The target is an N-acetyltransferase from a bacterium of the FCB group. Its binding site combines nonpolar patches on neighboring helices with loops rich in polar and charged side chains.

Target sequence: MRDIFLEGEKVILTPMEEEDAEFIRKMENDPEVRYALFLYKPLTRESAEKQVREMISSHDIFMFMIMEKESGQIIGQTGLVRVDFVSRSAIFYIAVHHKASRSKGYGTESTQLIMDYAFQTLNLNRIQLHVNSENTPAVHIYQKLGFEIEGTLRQAMYHGGKYCDFYVMGKIRES

Starting sequence of the 70-residue minibinder: DDFYFIFEDENLRVTGIVKDLGDEYLVEVEIFRRDGDDFEKVDDYPYPADPEKYTPEELAKQAELALYFF

Predicted structure:
Amino acid sequence: MRDIFLEGEKVILTPMEEEDAEFIRKMENDPEVRYALFLYKPLTRESAEKQVREMISSHDIFMFMIMEKESGQIIGQTGLVRVDFVSRSAIFYIAVHHKASRSKGYGTESTQLIMDYAFQTLNLNRIQLHVNSENTPAVHIYQKLGFEIEGTLRQAMYHGGKYCDFYVMGKIRES
Amino acid sequence: DDFYFIFEDENLRVTGIVKDLGDEYLVEVEIFRRDGDDFEKVDDYPYPADPEKYTPEELAKQAELALYFF
């Protein structure tokens, strides 16, 4: 049974383990995920294993697998990267496998769990994220969670034959 | 002039309208969650868009992404 590190109503965030490399390889090679996250390089078994080992061993990366509570199925990954305890800041990251997780609120709940963990447990002051400006539902959800648009990264990613603008969004800890 | 859209899966219904205000579009999106045979509204959000950058069809496609994030 996987460890319950952060627990929500529908999801559990469990520490990333080396065996998760197979899930991550399949998810990051999935055309829909690659399209959403601007992933362009094929991920092999060896490179996925290396990536996971590097994330697990890094002192500034706090990564979790998202597990559906009812089924115990892994459905994605989320966490904080570039954690800086001097400045008390980090970058938020999330990737959820679309077909398994569609319309069930797992992304929003996982984001809330990570934000609470970042502010209350890690004592961070600021969390930043980057989101495709055309992903208007995600922008809305992040705004509801207290993130504000702080800037536009013009033509930040090439995708589907065109360049996309990204928003930089940030949240400052309340009280 | 207004462009209406609806997208639906087994759990969620995304509806909306692209209103043409002349120098900008106003996109109004409503999110409904299925509860049995009924849908209950759980969220809504408006946002402006540039008519020179996006067609109503493209804006509807952007709103369809709500099926992945709600």

All structures and changes in binding described here are computed, and none has been confirmed by experiment.

Initially, the binder's helix and C-terminal tail lie against target Asn135, Pro137, Ala138 and Ile141. Its fourth strand meets target Thr136, His140 and Lys144, while its other strands reach the target loop containing Arg102 and Ser103. Each variant is made from, and compared with, the best design so far, called the parent sequence.

The first variant combines Y45R, A63V and F70N, and predicted binding is far weaker. Binder Tyr45 originally rests against target Thr136, Pro137 and His140, and binder Phe70 against target Ile141, while binder Ala63 makes only glancing contact. The variant cannot be placed reliably, perhaps because two packing rings give way to polar groups.

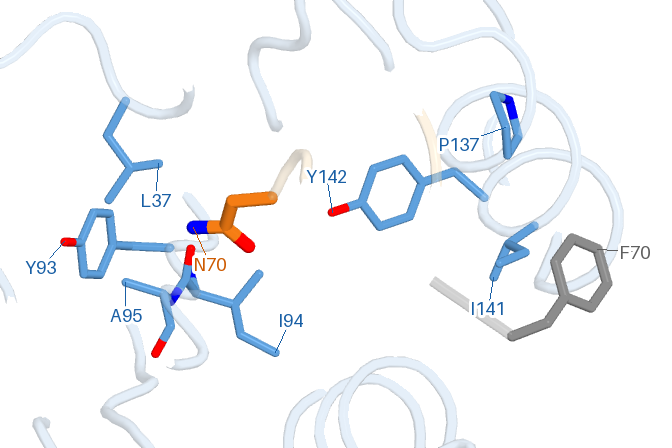
F70N is overlaid on the parent's pose near target Pro137 and Ile141, with the old side chain gray, the new one orange and target residues blue. Only one of the repeated predictions is pictured each time, with dashes for its possible hydrogen bonds; the discussion ignores those that don't recur across predictions.

F70Y alone is predicted to boost binding and enters the parent sequence. Like phenylalanine, the binder's terminal tyrosine lies against target Ile141 and shares a backbone hydrogen bond with target Gly105. The added hydroxyl has no evident partner, so the contacts do not explain the gain.

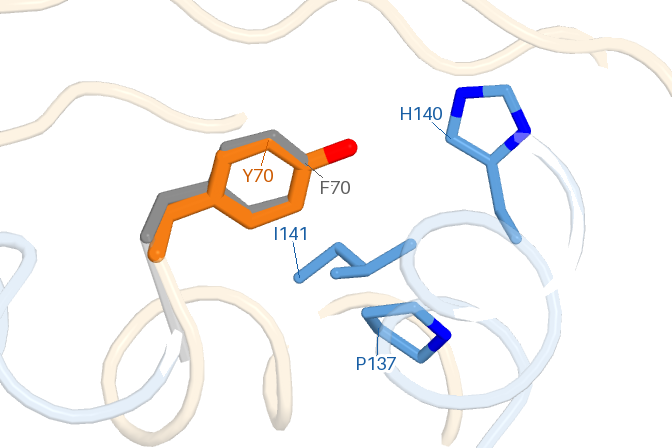
F70Y is shown beside target Pro137, His140 and Ile141.

With E10D and L67V, predicted affinity is essentially unchanged, and the parent sequence stays. Binder loop position 10 has no lasting target contact with either residue. In the binder helix, Val67 adds packing against target Arg102 but keeps only part of the hydrogen bonding to target Ser103. Elsewhere, gains around binder Phe69 may offset a lost salt bridge from binder Asp9.

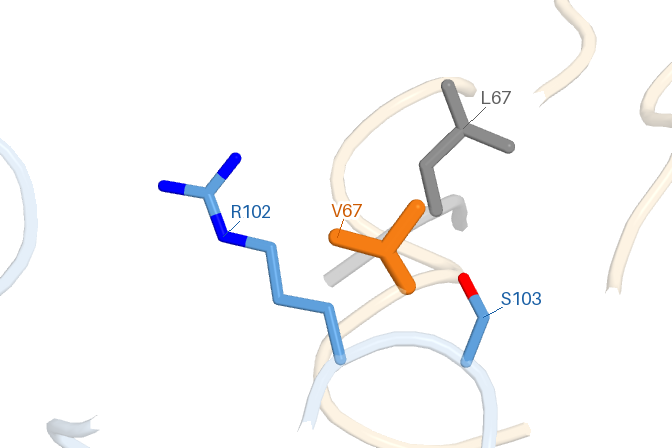
L67V appears with target Arg102 and Ser103.

Predicted affinity falls sharply with N11D, Y54N and L65S. In the binder's loops, Asp11 scarcely reaches target Ser103, and Asn54 loses tyrosine's hydrogen bond and packing with target Glu134. In its helix, Ser65 trades packing against target Asn135 and Pro137 for a hydrogen bond to Asn135, probably poor compensation for the lost surface contact.

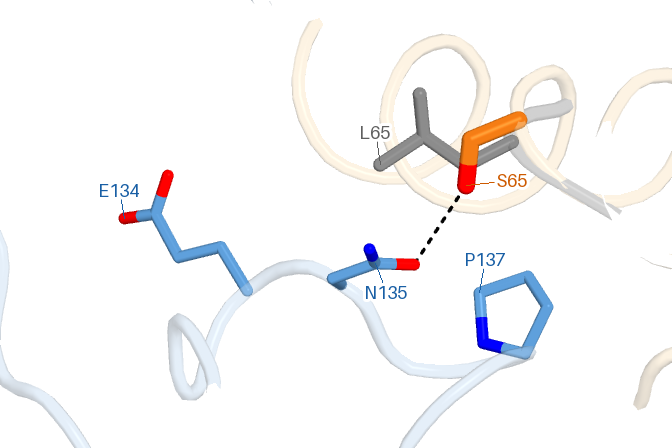
L65S is shown near target Glu134, Asn135 and Pro137.

Together, F69R and Y70M are predicted to diminish binding greatly. The parent's two terminal rings cover target Asn135, Ala138 and Ile141, and no dependable binding geometry emerges without them. Flexible replacements, one of them charged, may fit this largely nonpolar patch badly.

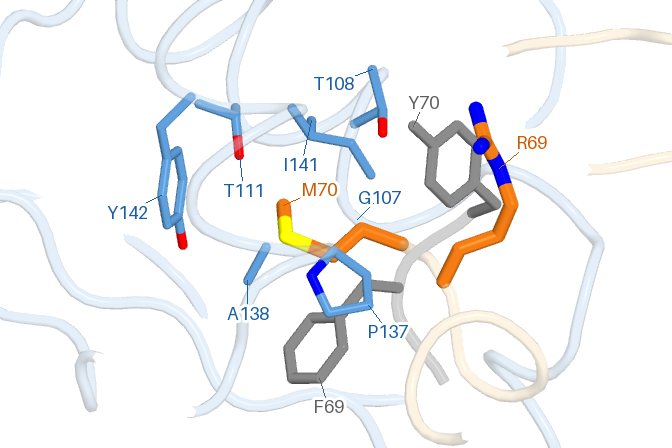
F69R and Y70M are drawn with target Thr108, Ala138 and Ile141.

For Y47N, Q62Y and Y70S, predicted binding is much weaker. In the parent, binder Tyr47, Gln62 and Tyr70 touch target Thr136, Glu134 and Ile141, respectively. The variant's placement is uncertain, so lost aromatic packing at binder positions 47 and 70 is only a plausible cause.

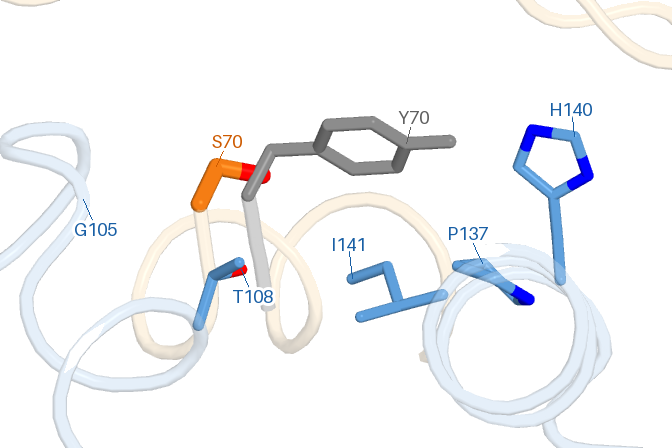
Y70S appears near target Gly105 and Ile141.

Predicted affinity falls with N11D, D44S and Y45F. Binder Asp11 gains a salt bridge to target Lys104. On the binder's fourth strand, Ser44 remains peripheral, and Phe45 preserves tyrosine's packing against target Thr136, Pro137 and His140. These contacts leave the decline unexplained.

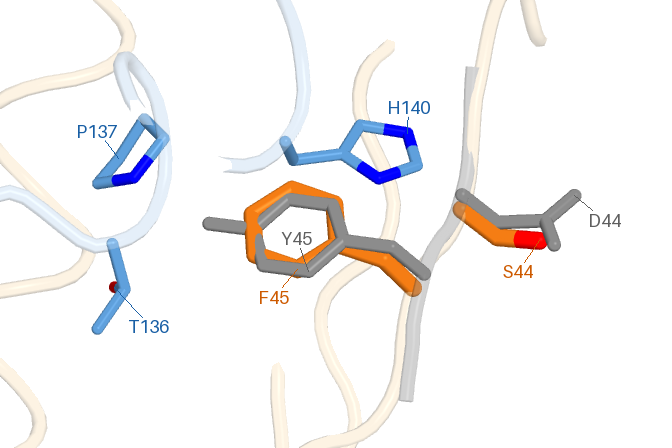
Y45F and D44S are shown with target Thr136, Pro137 and His140.

The pair D9Y and R33Y is predicted to diminish binding severely. On the parent's strands, Asp9 forms a salt bridge with target Arg102 and a hydrogen bond with target Ser103, whose backbone also bonds to binder Arg33. The variant has no trustworthy docked structure, but bulky rings may be poor substitutes in this polar network.

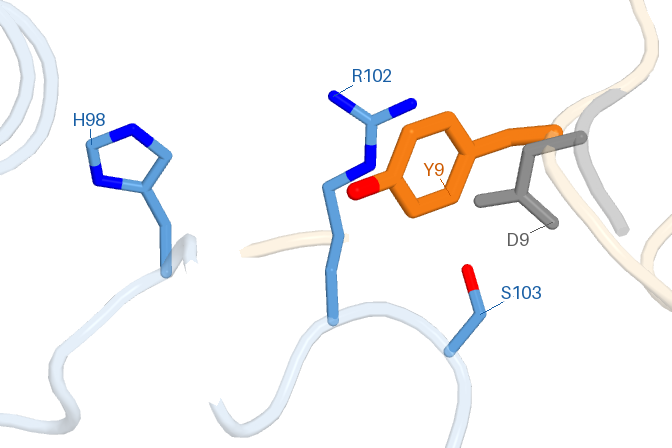
D9Y is overlaid on the parent's pose near target Arg102 and Ser103.

With D9E, L67V and F69W, predicted affinity rises, and all three join Tyr70 in the parent sequence. Binder Glu9 preserves the links to target Arg102 and Ser103, and binder Val67 leans on that arginine. Where binder Phe69 touches target Asn135 and Ala138, the larger Trp69 spans target Gly107, Thr108, Ala138, Ile141 and Tyr142, with its backbone bonded to Thr108. Binder Glu58 also gains a salt bridge to target Lys162. Fuller packing between the target helices is an attractive explanation, although no variant isolates F69W.

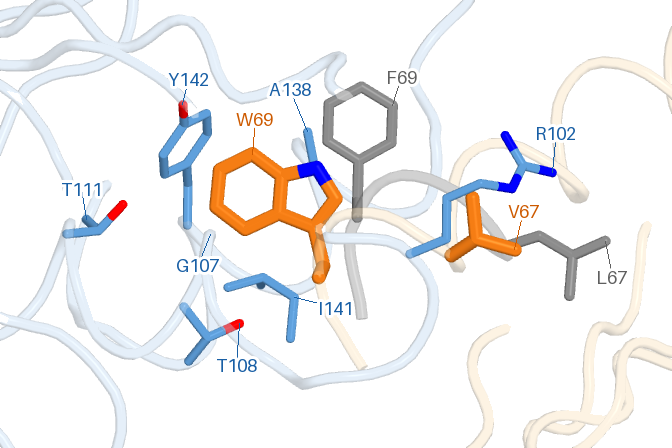
F69W and L67V appear among target Arg102, Thr108, Ile141 and Tyr142.

Predicted binding is far weaker with R33Y and A63S. In the parent, Arg33 bonds to the backbone of target Ser103, while binder Ala63 only grazes target Thr136 and Pro137. Both variants containing R33Y lack a reliable placement, which casts suspicion on that substitution without separating it from its companions.

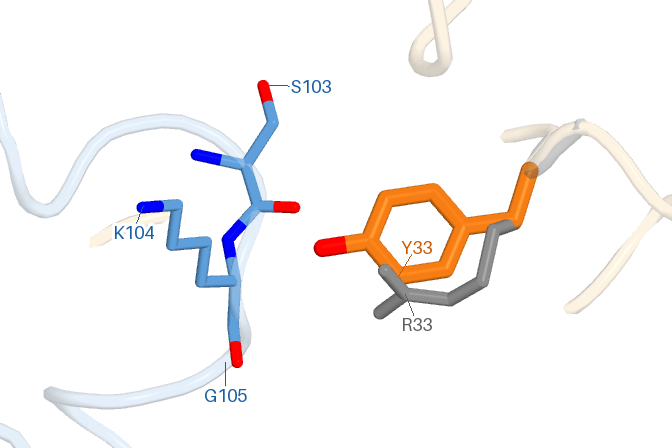
R33Y is overlaid on the parent's pose beside target Ser103, Lys104 and Gly105.

E58N, A66H and Y70H together are predicted to diminish binding greatly. In the binder helix, neutral Asn58 loses the salt bridge to target Lys162. Both histidines keep their predecessors' contacts, but binder Tyr45 loses its hold on target Thr136 and Pro137. The larger His66, which also touches target Pro137, may crowd that part of the interface.

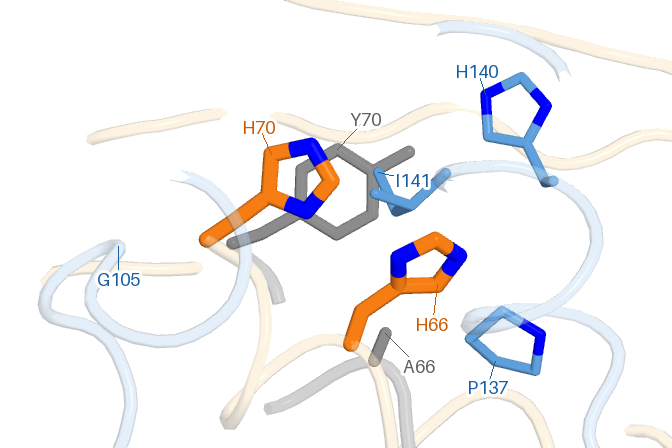
Y70H and A66H are shown with target Pro137, His140 and Ile141.

Predicted affinity falls steeply with D43Q, Y47S and W69S. These remove the charge that pairs with target Lys144, the ring against target Thr136, and the indole between the target helices. No convincing complex emerges, and any of these losses could contribute.

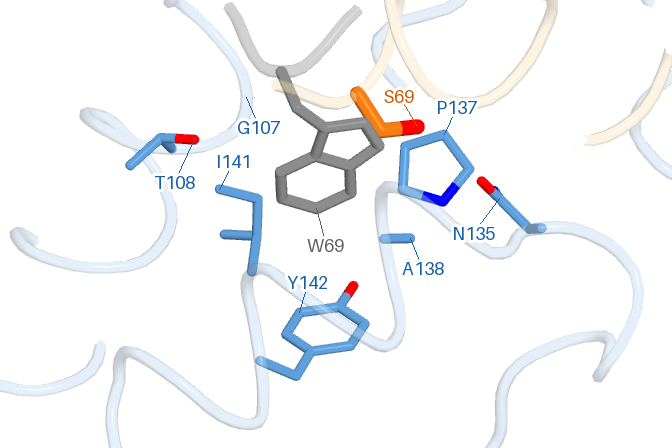
W69S is overlaid on the parent's pose near target Thr108, Ala138 and Tyr142.

With R33K and Y47H, predicted binding is stronger, and both pass into the parent sequence. Binder Lys33 still donates a hydrogen bond to the backbone of target Ser103, and binder His47 still presents a ring to target Thr136. Each preserves the earlier role, so the source of the gain is unclear.

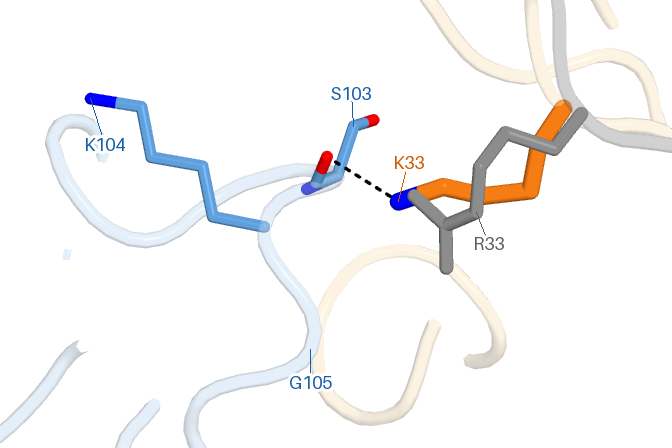
R33K appears beside target Ser103, Lys104 and Gly105.

Combining K33V, Y45H and Y68I makes predicted binding much weaker. Binder Val33, lacking a side-chain donor, loses the bond to target Ser103. Binder His45 gives up packing against target Pro137 and a hydrogen bond to target Thr136. Binder Ile68 still touches target Val96 and reaches His98, but loses tyrosine's contacts with target His97 and Arg102. The cost probably reflects several of these losses.

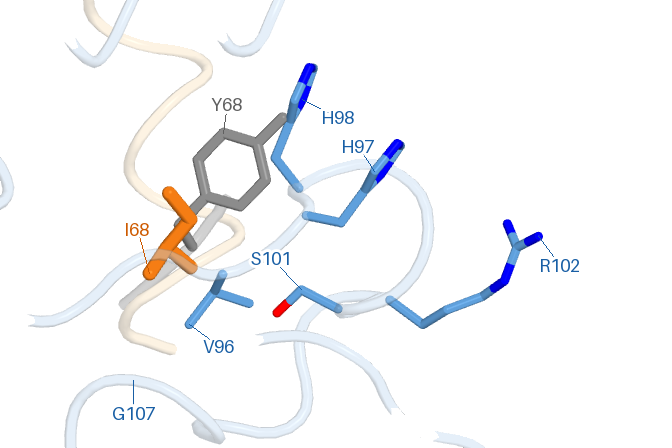
Y68I is shown among target Val96, His97, His98 and Arg102.

E9R with L12V is predicted to diminish binding. Binder Val12 packs more closely against target Ser103, but binder Arg9 puts a positive charge beside target Arg102 in place of a salt bridge. Repulsion is a likely contributor, and binder Lys33 and Tyr68 also lose hydrogen bonds to this loop.

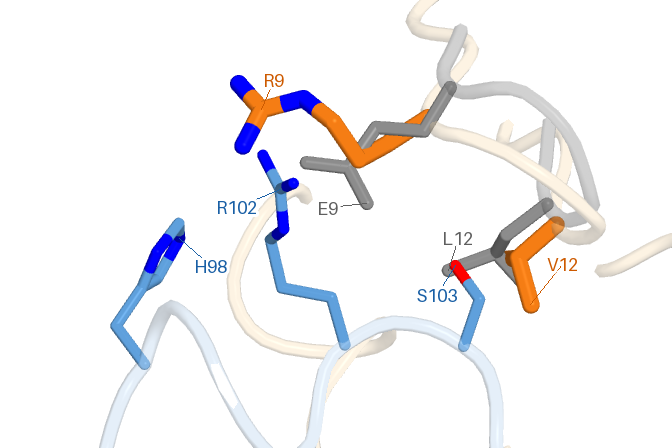
E9R and L12V are drawn with target His98, Arg102 and Ser103.

Predicted affinity falls with Q62W and W69T. Binder Trp62 retains contact with target Glu134 and extends to target His159 and Cys164. Binder Thr69 keeps its backbone bond to target Thr108 but packs only against target Ile141. The added contact at position 62 apparently cannot replace a large ring between the target helices.

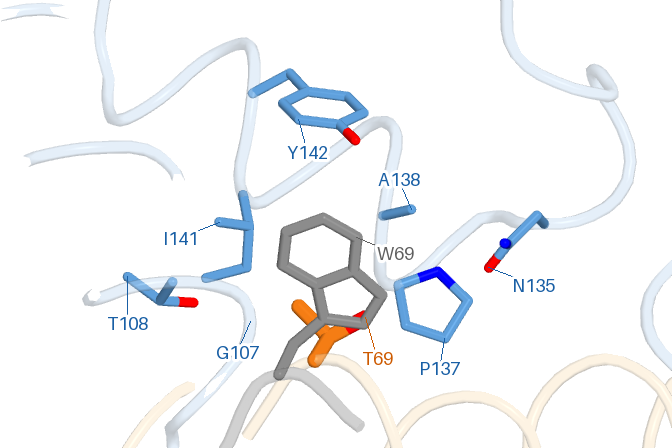
W69T appears among target Thr108, Ala138, Ile141 and Tyr142.

The best design carries D9E, R33K, Y47H, L67V, F69W and F70Y. Its predicted binding is far stronger than that of the starting design, and its interface is modelled with confidence.

Final sequence: DDFYFIFEEENLRVTGIVKDLGDEYLVEVEIFKRDGDDFEKVDDYPHPADPEKYTPEELAKQAELAVYWY

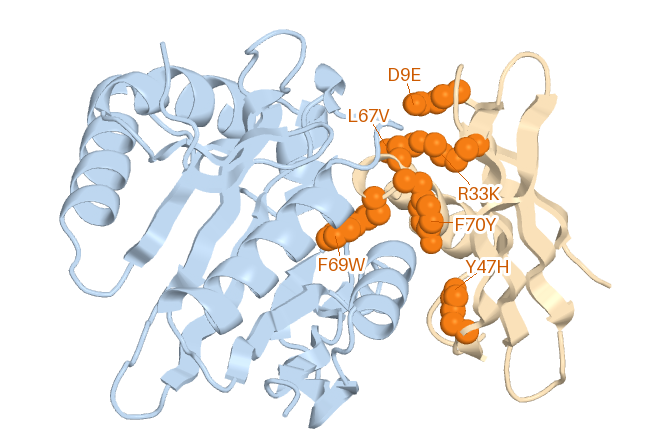
The final complex shows the target in pale blue and the binder in pale orange, with substituted side chains as orange spheres.

Against this target, the predictions favor an aromatic end to the binder: tryptophan at 69 between the target helices, tyrosine at 70 against target Ile141, and tyrosine at 68 along target Val96, His97 and Arg102. Only the preference for tyrosine over phenylalanine at 70 rests on a single substitution; the rest is inferred from combinations. On the binder's fourth strand, the favored designs keep Tyr45 over target Pro137 and a ring, such as histidine, at 47 against target Thr136.

Around this core, the predictions favor complementary polar groups: acidic binder residues at 9, 43 and 58 facing target Arg102, Lys144 and Lys162, respectively, and a long donor, lysine or arginine, at 33 for the backbone of target Ser103. Binder Tyr54 and Leu65 also appear worth keeping, as do the small alanines at 63 and 66. The changes to avoid are small or flexible replacements for the binder's terminal rings, a positive charge at position 9, and tyrosine or valine at position 33.